Designing a nanobody against a PucR C-terminal helix-turn-helix domain-containing protein from Mycobacteriales

Target sequence: MLDTLGPLASDTANDARLRETLRVFLQAGSSYTAAAEKLLLHPNSVRYRVNRAIERRARPIGEDRLEVELALLACKHFQQAVLQAG

Starting nanobody, numbered sequentially along the chain: QVQLVESGGGLVQAGGTLKLSCAASGSDINILMMAWYRQAPGKQRELVASISIDGNTNYADSVKGRFTISKDNAENTLYLRMNSLKPEDTAVYYCKAYLFRGRKIVSYWGQGTQVTVSS

Predicted complex (target, then binder):
């Protein structure tokens, strides 16, 4: 999990917001518009947060997309058991 | 150790239907994130469909509306139902499973099953 998400796995409100946005985006087939509808955000806000999440992770999402999705689900469901301090 | 064995591939006419199976052992399928990939000759392996632990499914655009991924917990088996098959669907189809091991994600591949769609 830490290796997959890097700093994005941090237990902060900002990283939690970025993780949730990225999770919804990937589950929606990488659609900004579909994710925006589910998140009740403007698509530009989703695009900004997704870009911030990728920067926070420090590498692009490519062949490891499903690993990233699973890691984000783990953060959502197991929270402090898998998150890192700060 | 998770082991995955695919079956159900074969030769089929364009427009036909096949149902691929991926029998899992070494873990309950209900805790696995699973996917089907395929690799056509001379091409890179591509994601075809995925099903997450919470049941969310995704499909490649080229197969949406034609293919359905599903799990059968009683049989511990992942399925890919393929309708309206096209020659472009000809490939080796691979099952892949993802599992947590402690704080890491590990994955396992099946050996693959050949699907050939003739015109």
């Amino acid at each position: 999990m830490l290796d997959t998400l890097g700093p994005l796995a941090s237990d902060t409100a900002n990283d939690a917001r970025l993780r949730e946005t990225l999770r919804v985006f990937l589950q929606a087939g990488s659609s900004y518009t579909a994710a925006a509808e589910k998140l009740l955000l403007h698509p530009n806000s989703v695009r900004y947060r997704v870009n911030r999440a990728i920067e926070r992770r420090a590498r692009p999402i490519g062949e490891d997309r499903l690993e990233v999705e699973l890691a984000l689900l783990a953060c959502k469901h197991f929270q402090q058991a898998v998150l890192q301090a700060g | 150790q998770v082991q995955l064995v695919e079956s159900g591939g074969g030769l089929v006419q364009a427009g036909g239907t096949l149902k691929l199976s991926c029998a899992a052992s070494g873990s309950d399928i209900n805790i696995l994130m699973m996917a089907w990939y395929r690799q056509a000759p001379g091409k890179q392996r591509e994601l075809v469909a995925s099903i997450s632990i919470d049941g969310n499914t995704n499909y490649a655009d080229s197969v949406k509306g034609r293919f359905t991924i599903s799990k059968d917990n009683a049989e511990n088996t992942l399925y890919l139902r393929m309708n309206s098959l096209k020659p472009e669907d000809t490939a080796v189809y691979y099952c892949k499973a993802y599992l947590f091991r402690g704080r890491k994600i590990v994955s396992y591949w099946g050996q693959g099953t050949q699907v050939t769609v003739s015109s």

All structures and binding changes described here come from computational prediction, and none has been measured at the bench.

Round 1. I105K decreases predicted affinity, and the starting design remains the reference. I105, in the binder's CDR3, packs against target E67, L70 and A71, whereas the lysine variant cannot be placed with confidence. Lysine could in principle pair with E67, but the result suggests that nonpolar packing is worth more here.

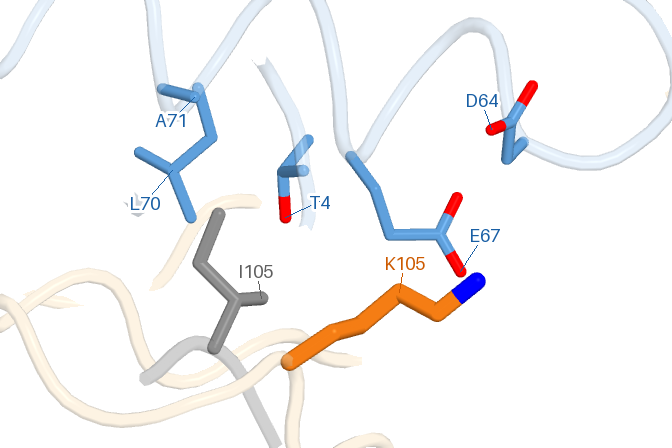
I105K overlaid on the reference pose near target E67, L70 and A71, with the old side chain gray, the new one orange and target residues blue. The close-ups each come from a single predicted structure, whose polar contacts are dashed; some don't hold up in repeat predictions, and the text doesn't count them.

Round 2. With K104W, also in CDR3, predicted affinity decreases and the docking becomes uncertain. The lysine only grazes target M1 and D3, so its contacts do little to explain the loss. It stays in the reference.

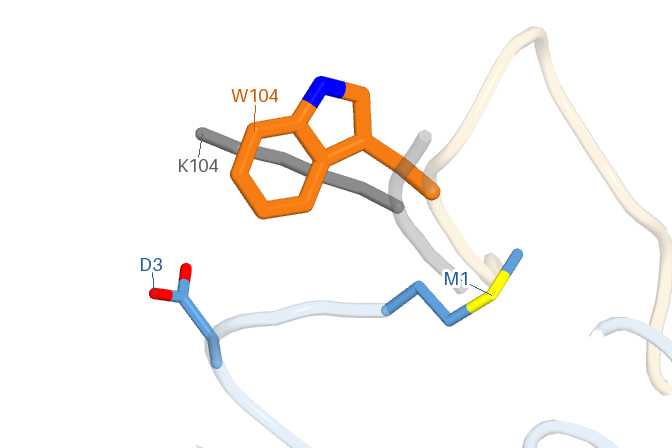
K104W beside target M1 and D3.

Round 3. N58T lowers predicted affinity. The CDR2 asparagine hydrogen-bonds to the backbone of target Q27, and no reliable pose emerges without it. Threonine is polar too, but it is shorter and may be unable to reach that backbone.

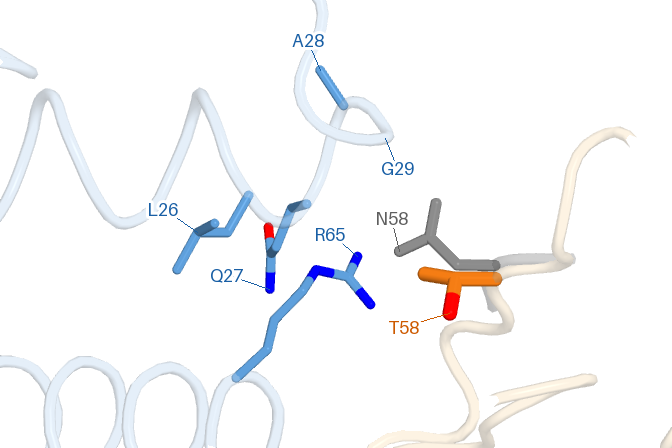
N58T with target L26, Q27, A28, G29 and R65.

Round 4. L99R leaves predicted affinity essentially unchanged and is not carried forward. Leucine and arginine alike make only glancing contact with target L70. That two such different side chains are interchangeable suggests this CDR3 position contributes little to the interface.

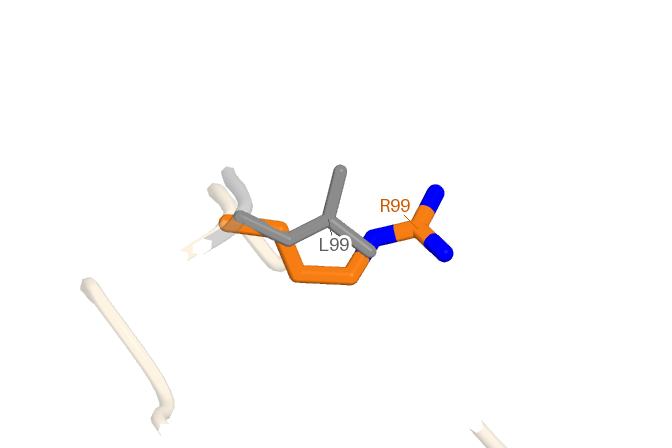
L99R, with no target residue close enough to be drawn.

Round 5. For Y98W, predicted affinity decreases. The CDR3 tyrosine lies against target L66 and E67, and the tryptophan variant has no dependable pose. The larger ring may be hard to accommodate with the binder's present neighboring residues and orientation, so the reference keeps tyrosine.

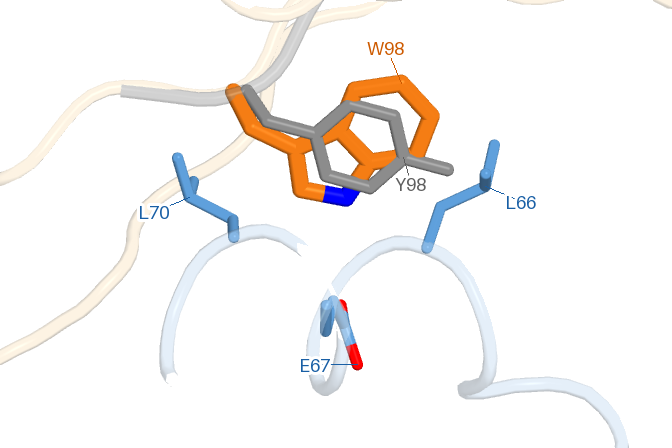
Y98W among target L66, E67 and L70.

Round 6. D54F/N56H/F100I/R103F brings a decrease in predicted affinity and leaves the binding mode unresolved. In the reference's CDR2, D54 brushes target Q27 and L73, and N56 rests on Q27. In CDR3, F100 covers target M1, L70 and A74, while R103 makes a backbone-to-backbone hydrogen bond with M1. Removing the ring at 100 could cost packing, but the four effects cannot be separated.

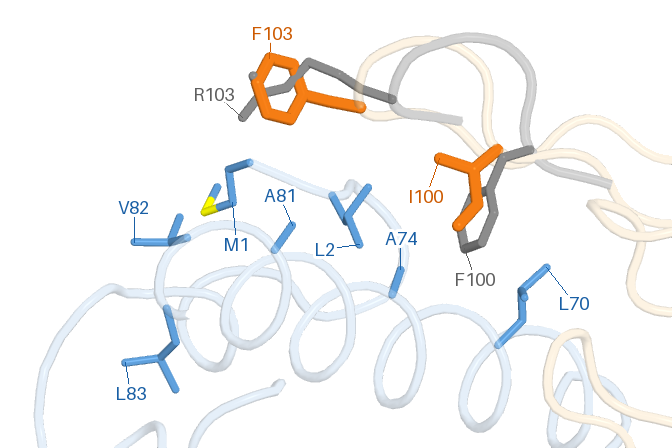
F100I and R103F near target M1, L2, L70, A74 and V82.

Round 7. Predicted affinity decreases with N56L/Y98K/L99K/I105V, and the model finds no convincing placement. Binder N56 had packed on target Q27, L99 had skimmed L70, and Y98 and I105 together had covered L66, E67, L70 and A71. Putting a charge at 98 and trimming 105 plausibly weakens that cover, although neither is tested alone.

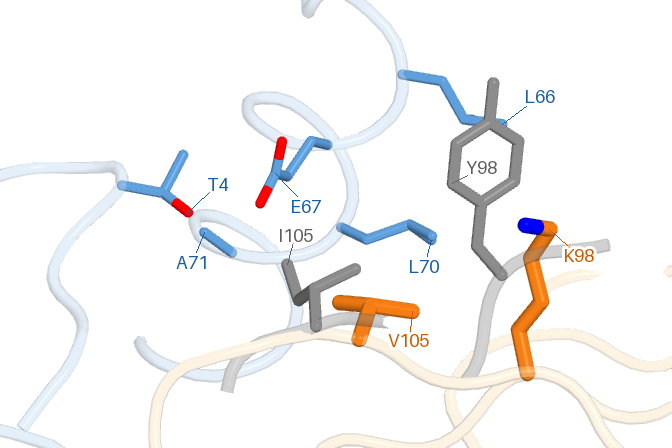
I105V and Y98K with target L66, E67, L70 and A71.

Round 8. I53L increases predicted affinity and becomes the reference. This CDR2 side chain moves from target L70 to H77 as the whole nanobody shifts. CDR1 gains contacts, with N30 on target F78 and L32 on L70 and L73. The binder gives up the packing of framework L47 and CDR2 S50 on target L66, along with the salt bridge from its K96 to target E67. Since the mutation only moves a branch point, the gain probably comes from the new pose and its hydrophobic packing.

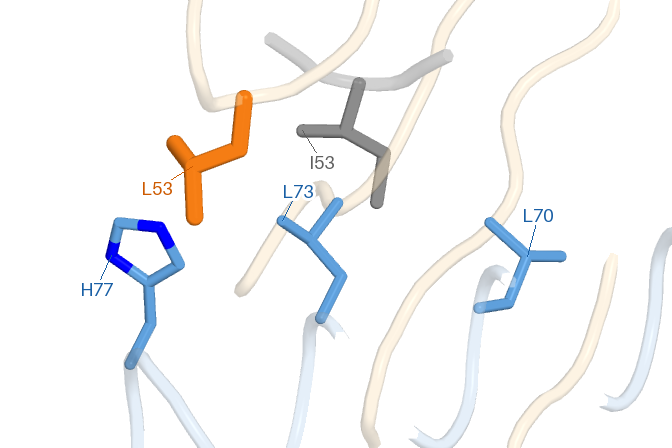
I53L with target L70, L73 and H77.

Round 9. L32F causes a large decrease in predicted affinity. In the reference, this CDR1 leucine nestles among target L70, L73, A74 and F78; with phenylalanine, no trustworthy pose remains. Both are hydrophobic, so the likely problem is shape, a rigid ring being too bulky for the space.

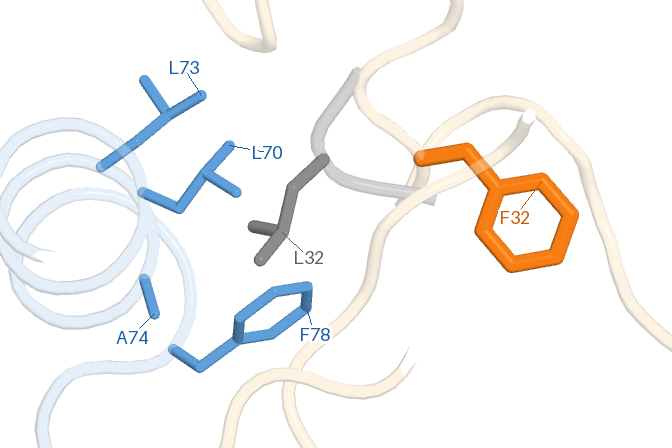
L32F overlaid on the reference pose among target L70, L73, A74 and F78.

Round 10. With F100L, predicted affinity increases, and the variant takes over as the reference. Since the shift in pose, binder F100 has been lying on target F78, A81 and V82. Leucine keeps F78 and V82 and trades A81 for A74. The smaller, more flexible side chain appears to settle better against the helix that binder L32 also contacts.

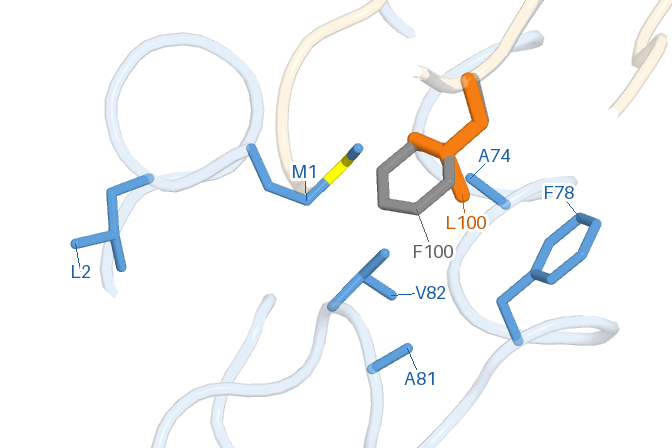
F100L with target A74, F78, A81 and V82.

Round 11. M33V sharply decreases predicted affinity. The CDR1 methionine extends to target L66 and L70, and the valine variant cannot be docked reliably. Valine is short and branches next to the backbone, so it probably fails to reach far enough into this nonpolar patch.

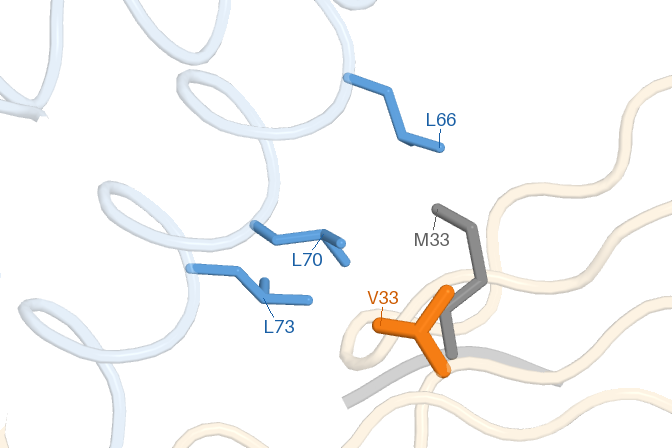
M33V overlaid on the reference pose near target L66, L70 and L73.

Round 12. Predicted affinity falls steeply for L32F/D54S/Y98G/G102A. Binder position 32 loses its hold on target L70, L73, A74 and F78, and position 54 loses a salt bridge to R23. G98 only skims L66 and L70, where tyrosine packed, and A102 lacks even glycine's faint contact with V82. The nanobody shifts, bringing its R45 to target E63 and its M33 to E69, while contacts with H77, F78 and V82 disappear. L32F is already damaging alone, so the cost of the others is unknown.

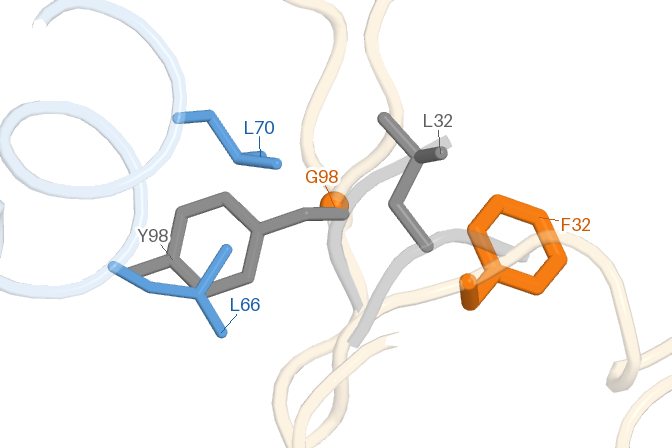
L32F and Y98G near target L66 and L70, with the earlier binder overlaid on the new pose.

Round 13. L32Y/N56D/Y98Q/R103N gives a large decrease in predicted affinity, with no credible pose. The mutations disturb binder L32 in its hydrophobic site, N56 on target Q27, Y98 on L66 and L70, and R103, which packs on V82 and bonds to M1 through its backbone. Another ring at 32 is a natural suspect after round 9, but the other three may contribute.

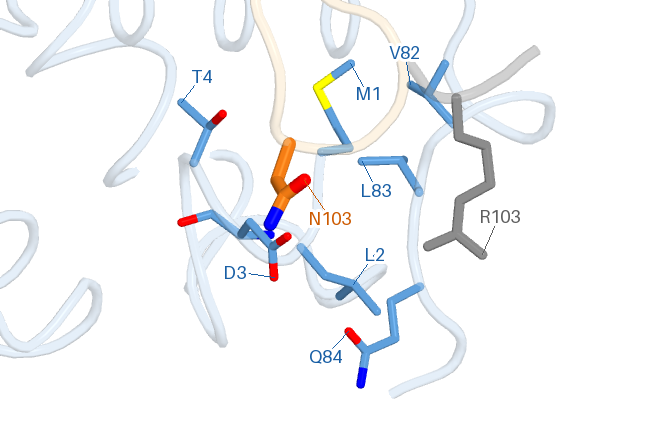
R103N overlaid on the reference pose near target M1, L2, V82 and L83.

Round 14. L53I/N56V increases predicted affinity, and both mutations enter the reference. The restored isoleucine packs on target L73 and H77 just as leucine did, so the shifted pose no longer needs leucine at 53. Binder V56 touches target Q27 more lightly than asparagine did. These contacts offer no clear reason for the gain, and neither mutation can take the credit alone.

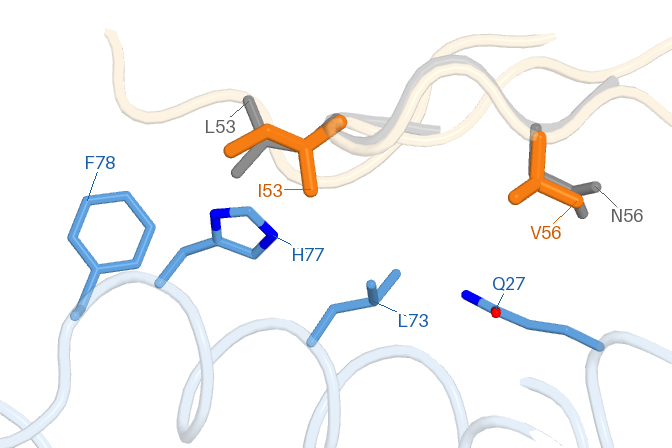
L53I and N56V with target Q27, L73, H77 and F78.

Round 15. With L32I/S52G/D54G/V56I, predicted affinity decreases substantially. Binder I32 retains target L70 and F78 but loses L73 and A74, and L100 also comes off A74. D54 has by now formed a salt bridge with target K76 and a hydrogen bond with H77, neither of which glycine can supply. G52 loses a faint contact with L73, and position 56 grazes L73 instead of Q27. Poorer packing and the lost polar contacts could both matter.

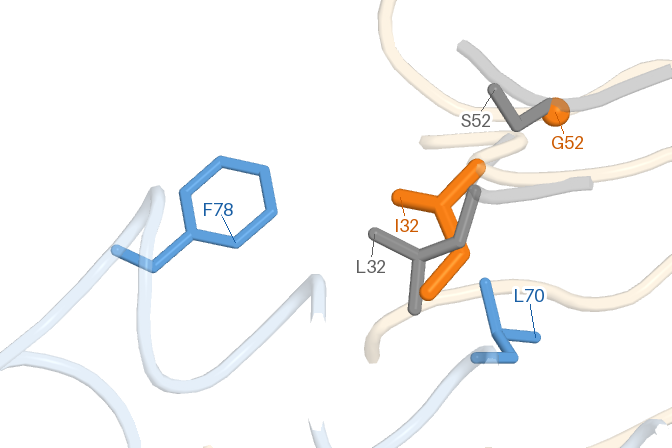
L32I and S52G near target L70 and F78, with the earlier binder overlaid on the new pose.

Round 16. S52N makes no appreciable difference to predicted affinity, and the reference keeps serine. The longer CDR2 side chain packs on target L73, which serine only brushes, and binder I53 gains F78. Meanwhile, binder R103 loses a hydrogen bond to the backbone of target V82, so the changes may cancel.

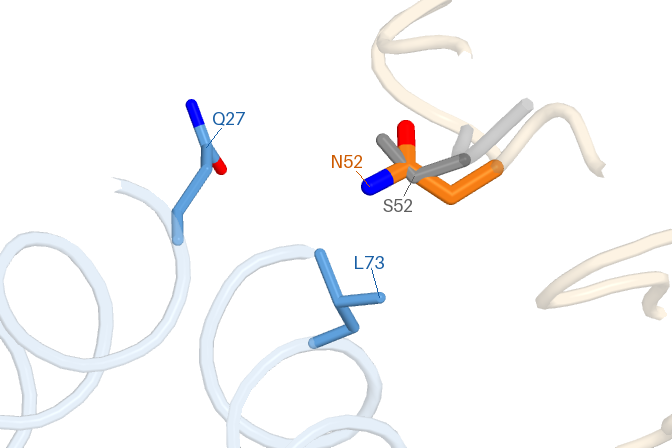
S52N beside target Q27 and L73.

Round 17. L32A/L100I produces a large drop in predicted affinity. Binder A32 retains only target L70, and position 100 leaves A74, F78 and V82 for M1 and L70. The nanobody slides toward something like its starting pose, with L47 on target L66 and K96 paired with E67, while N30 and I53 let go of F78, L73 and H77. The two leucines together seem to hold the shifted pose in place.

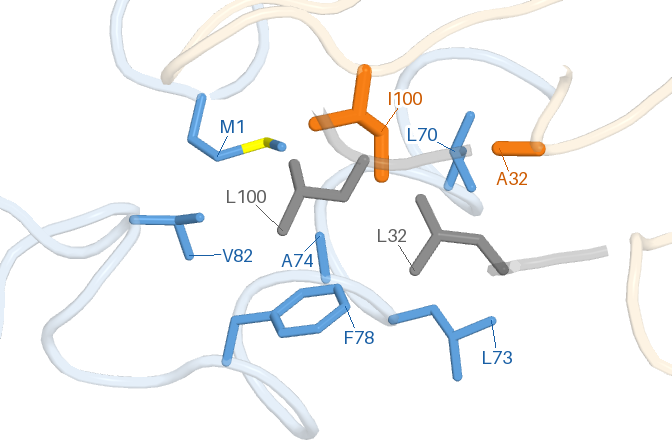
L100I and L32A with target M1, L70, L73, A74, F78 and V82.

Round 18. Predicted affinity increases with D28I/M33L/S52N/Y98W, which becomes the reference. Binder position 28, in CDR1, has no stable target contact before or after. L33 keeps target L70 but releases L66, N52 packs on L73, and W98 covers L66 and L70 as tyrosine did. Elsewhere, binder I53 trades L73 for F78, I105 leaves A71, and R103 loses its bond to the V82 backbone. The gain cannot be assigned to one mutation. Still, tryptophan at 98, unfavorable in round 5, is now accommodated, perhaps because the pose and its neighbor at 33 have changed.

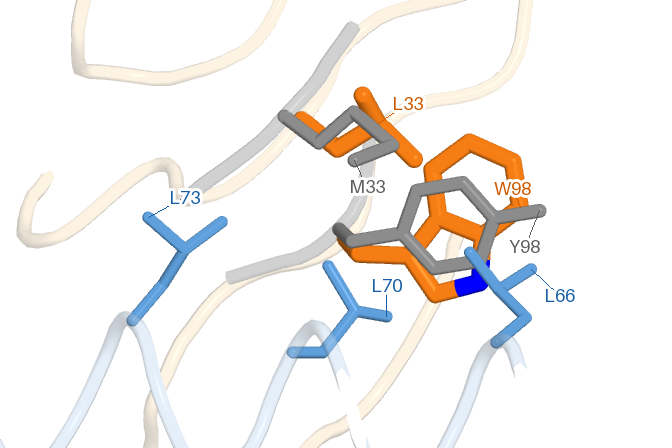
M33L and Y98W with target L66, L70 and L73.

Round 19. V56P decreases predicted affinity and is not kept. Proline packs on target Q27, as valine does in the current reference, and the binder gains a hydrogen bond from N52 to Q27 and a salt bridge from D54 to R23. However, its I53 comes off target F78, and R103 loses the backbone hydrogen bond with M1. Proline's constrained backbone may reshape CDR2 at the expense of these contacts.

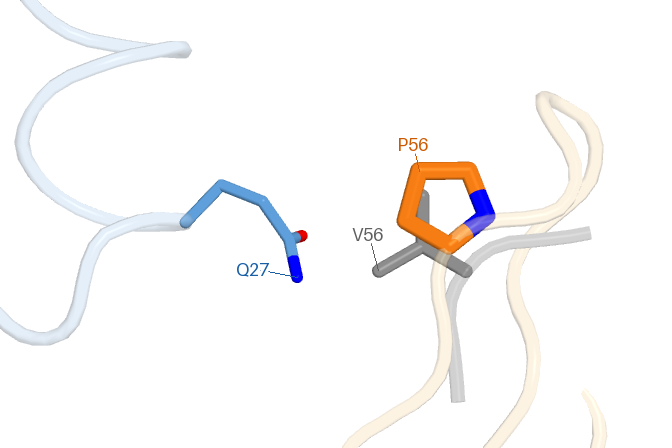
V56P beside target Q27.

The best design is the reference from round 18, which carries D28I/M33L/S52N/N56V/Y98W/F100L relative to the start. Its predicted affinity is far higher, and its interface is modelled with confidence.

Final sequence: QVQLVESGGGLVQAGGTLKLSCAASGSIINILLMAWYRQAPGKQRELVASINIDGVTNYADSVKGRFTISKDNAENTLYLRMNSLKPEDTAVYYCKAWLLRGRKIVSYWGQGTQVTVSS

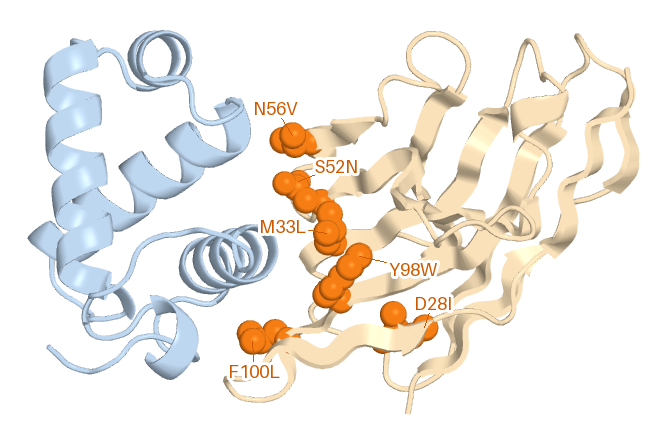
The final complex, with the target pale blue, the binder pale orange and the side chains that differ from the start shown as orange spheres.

The predictions favor a binder that covers the target's hydrophobic helical surface at L66, L70, L73, A74 and F78 and continues onto V82, using side chains of well-matched shape. Leucine is preferred at binder position 32, against L70, L73 and A74, and at 100, against A74, F78 and V82. Target L70 is further enclosed by methionine or leucine at 33, an aromatic residue at 98 and isoleucine at 105. Either isoleucine or leucine can serve at 53, against target H77.

Around this core, the favored design places D54 against target K76 and H77, N30 on F78, N52 on L73 and V56 on Q27, while R103 packs on V82 and hydrogen-bonds to the backbones of M1 and A81. Most of these contacts are not tested individually, so their separate contributions are uncertain.

The predictions disfavor phenylalanine at binder position 32, and every combination that replaces this leucine also does much worse. They likewise argue against valine at 33 and proline at 56 and, at least in the starting pose, lysine at 105, tryptophan at 104 and threonine at 58. An added salt bridge is no guarantee of higher predicted affinity: those in rounds 12, 17 and 19 all accompany lost packing on target F78 and a poorer result.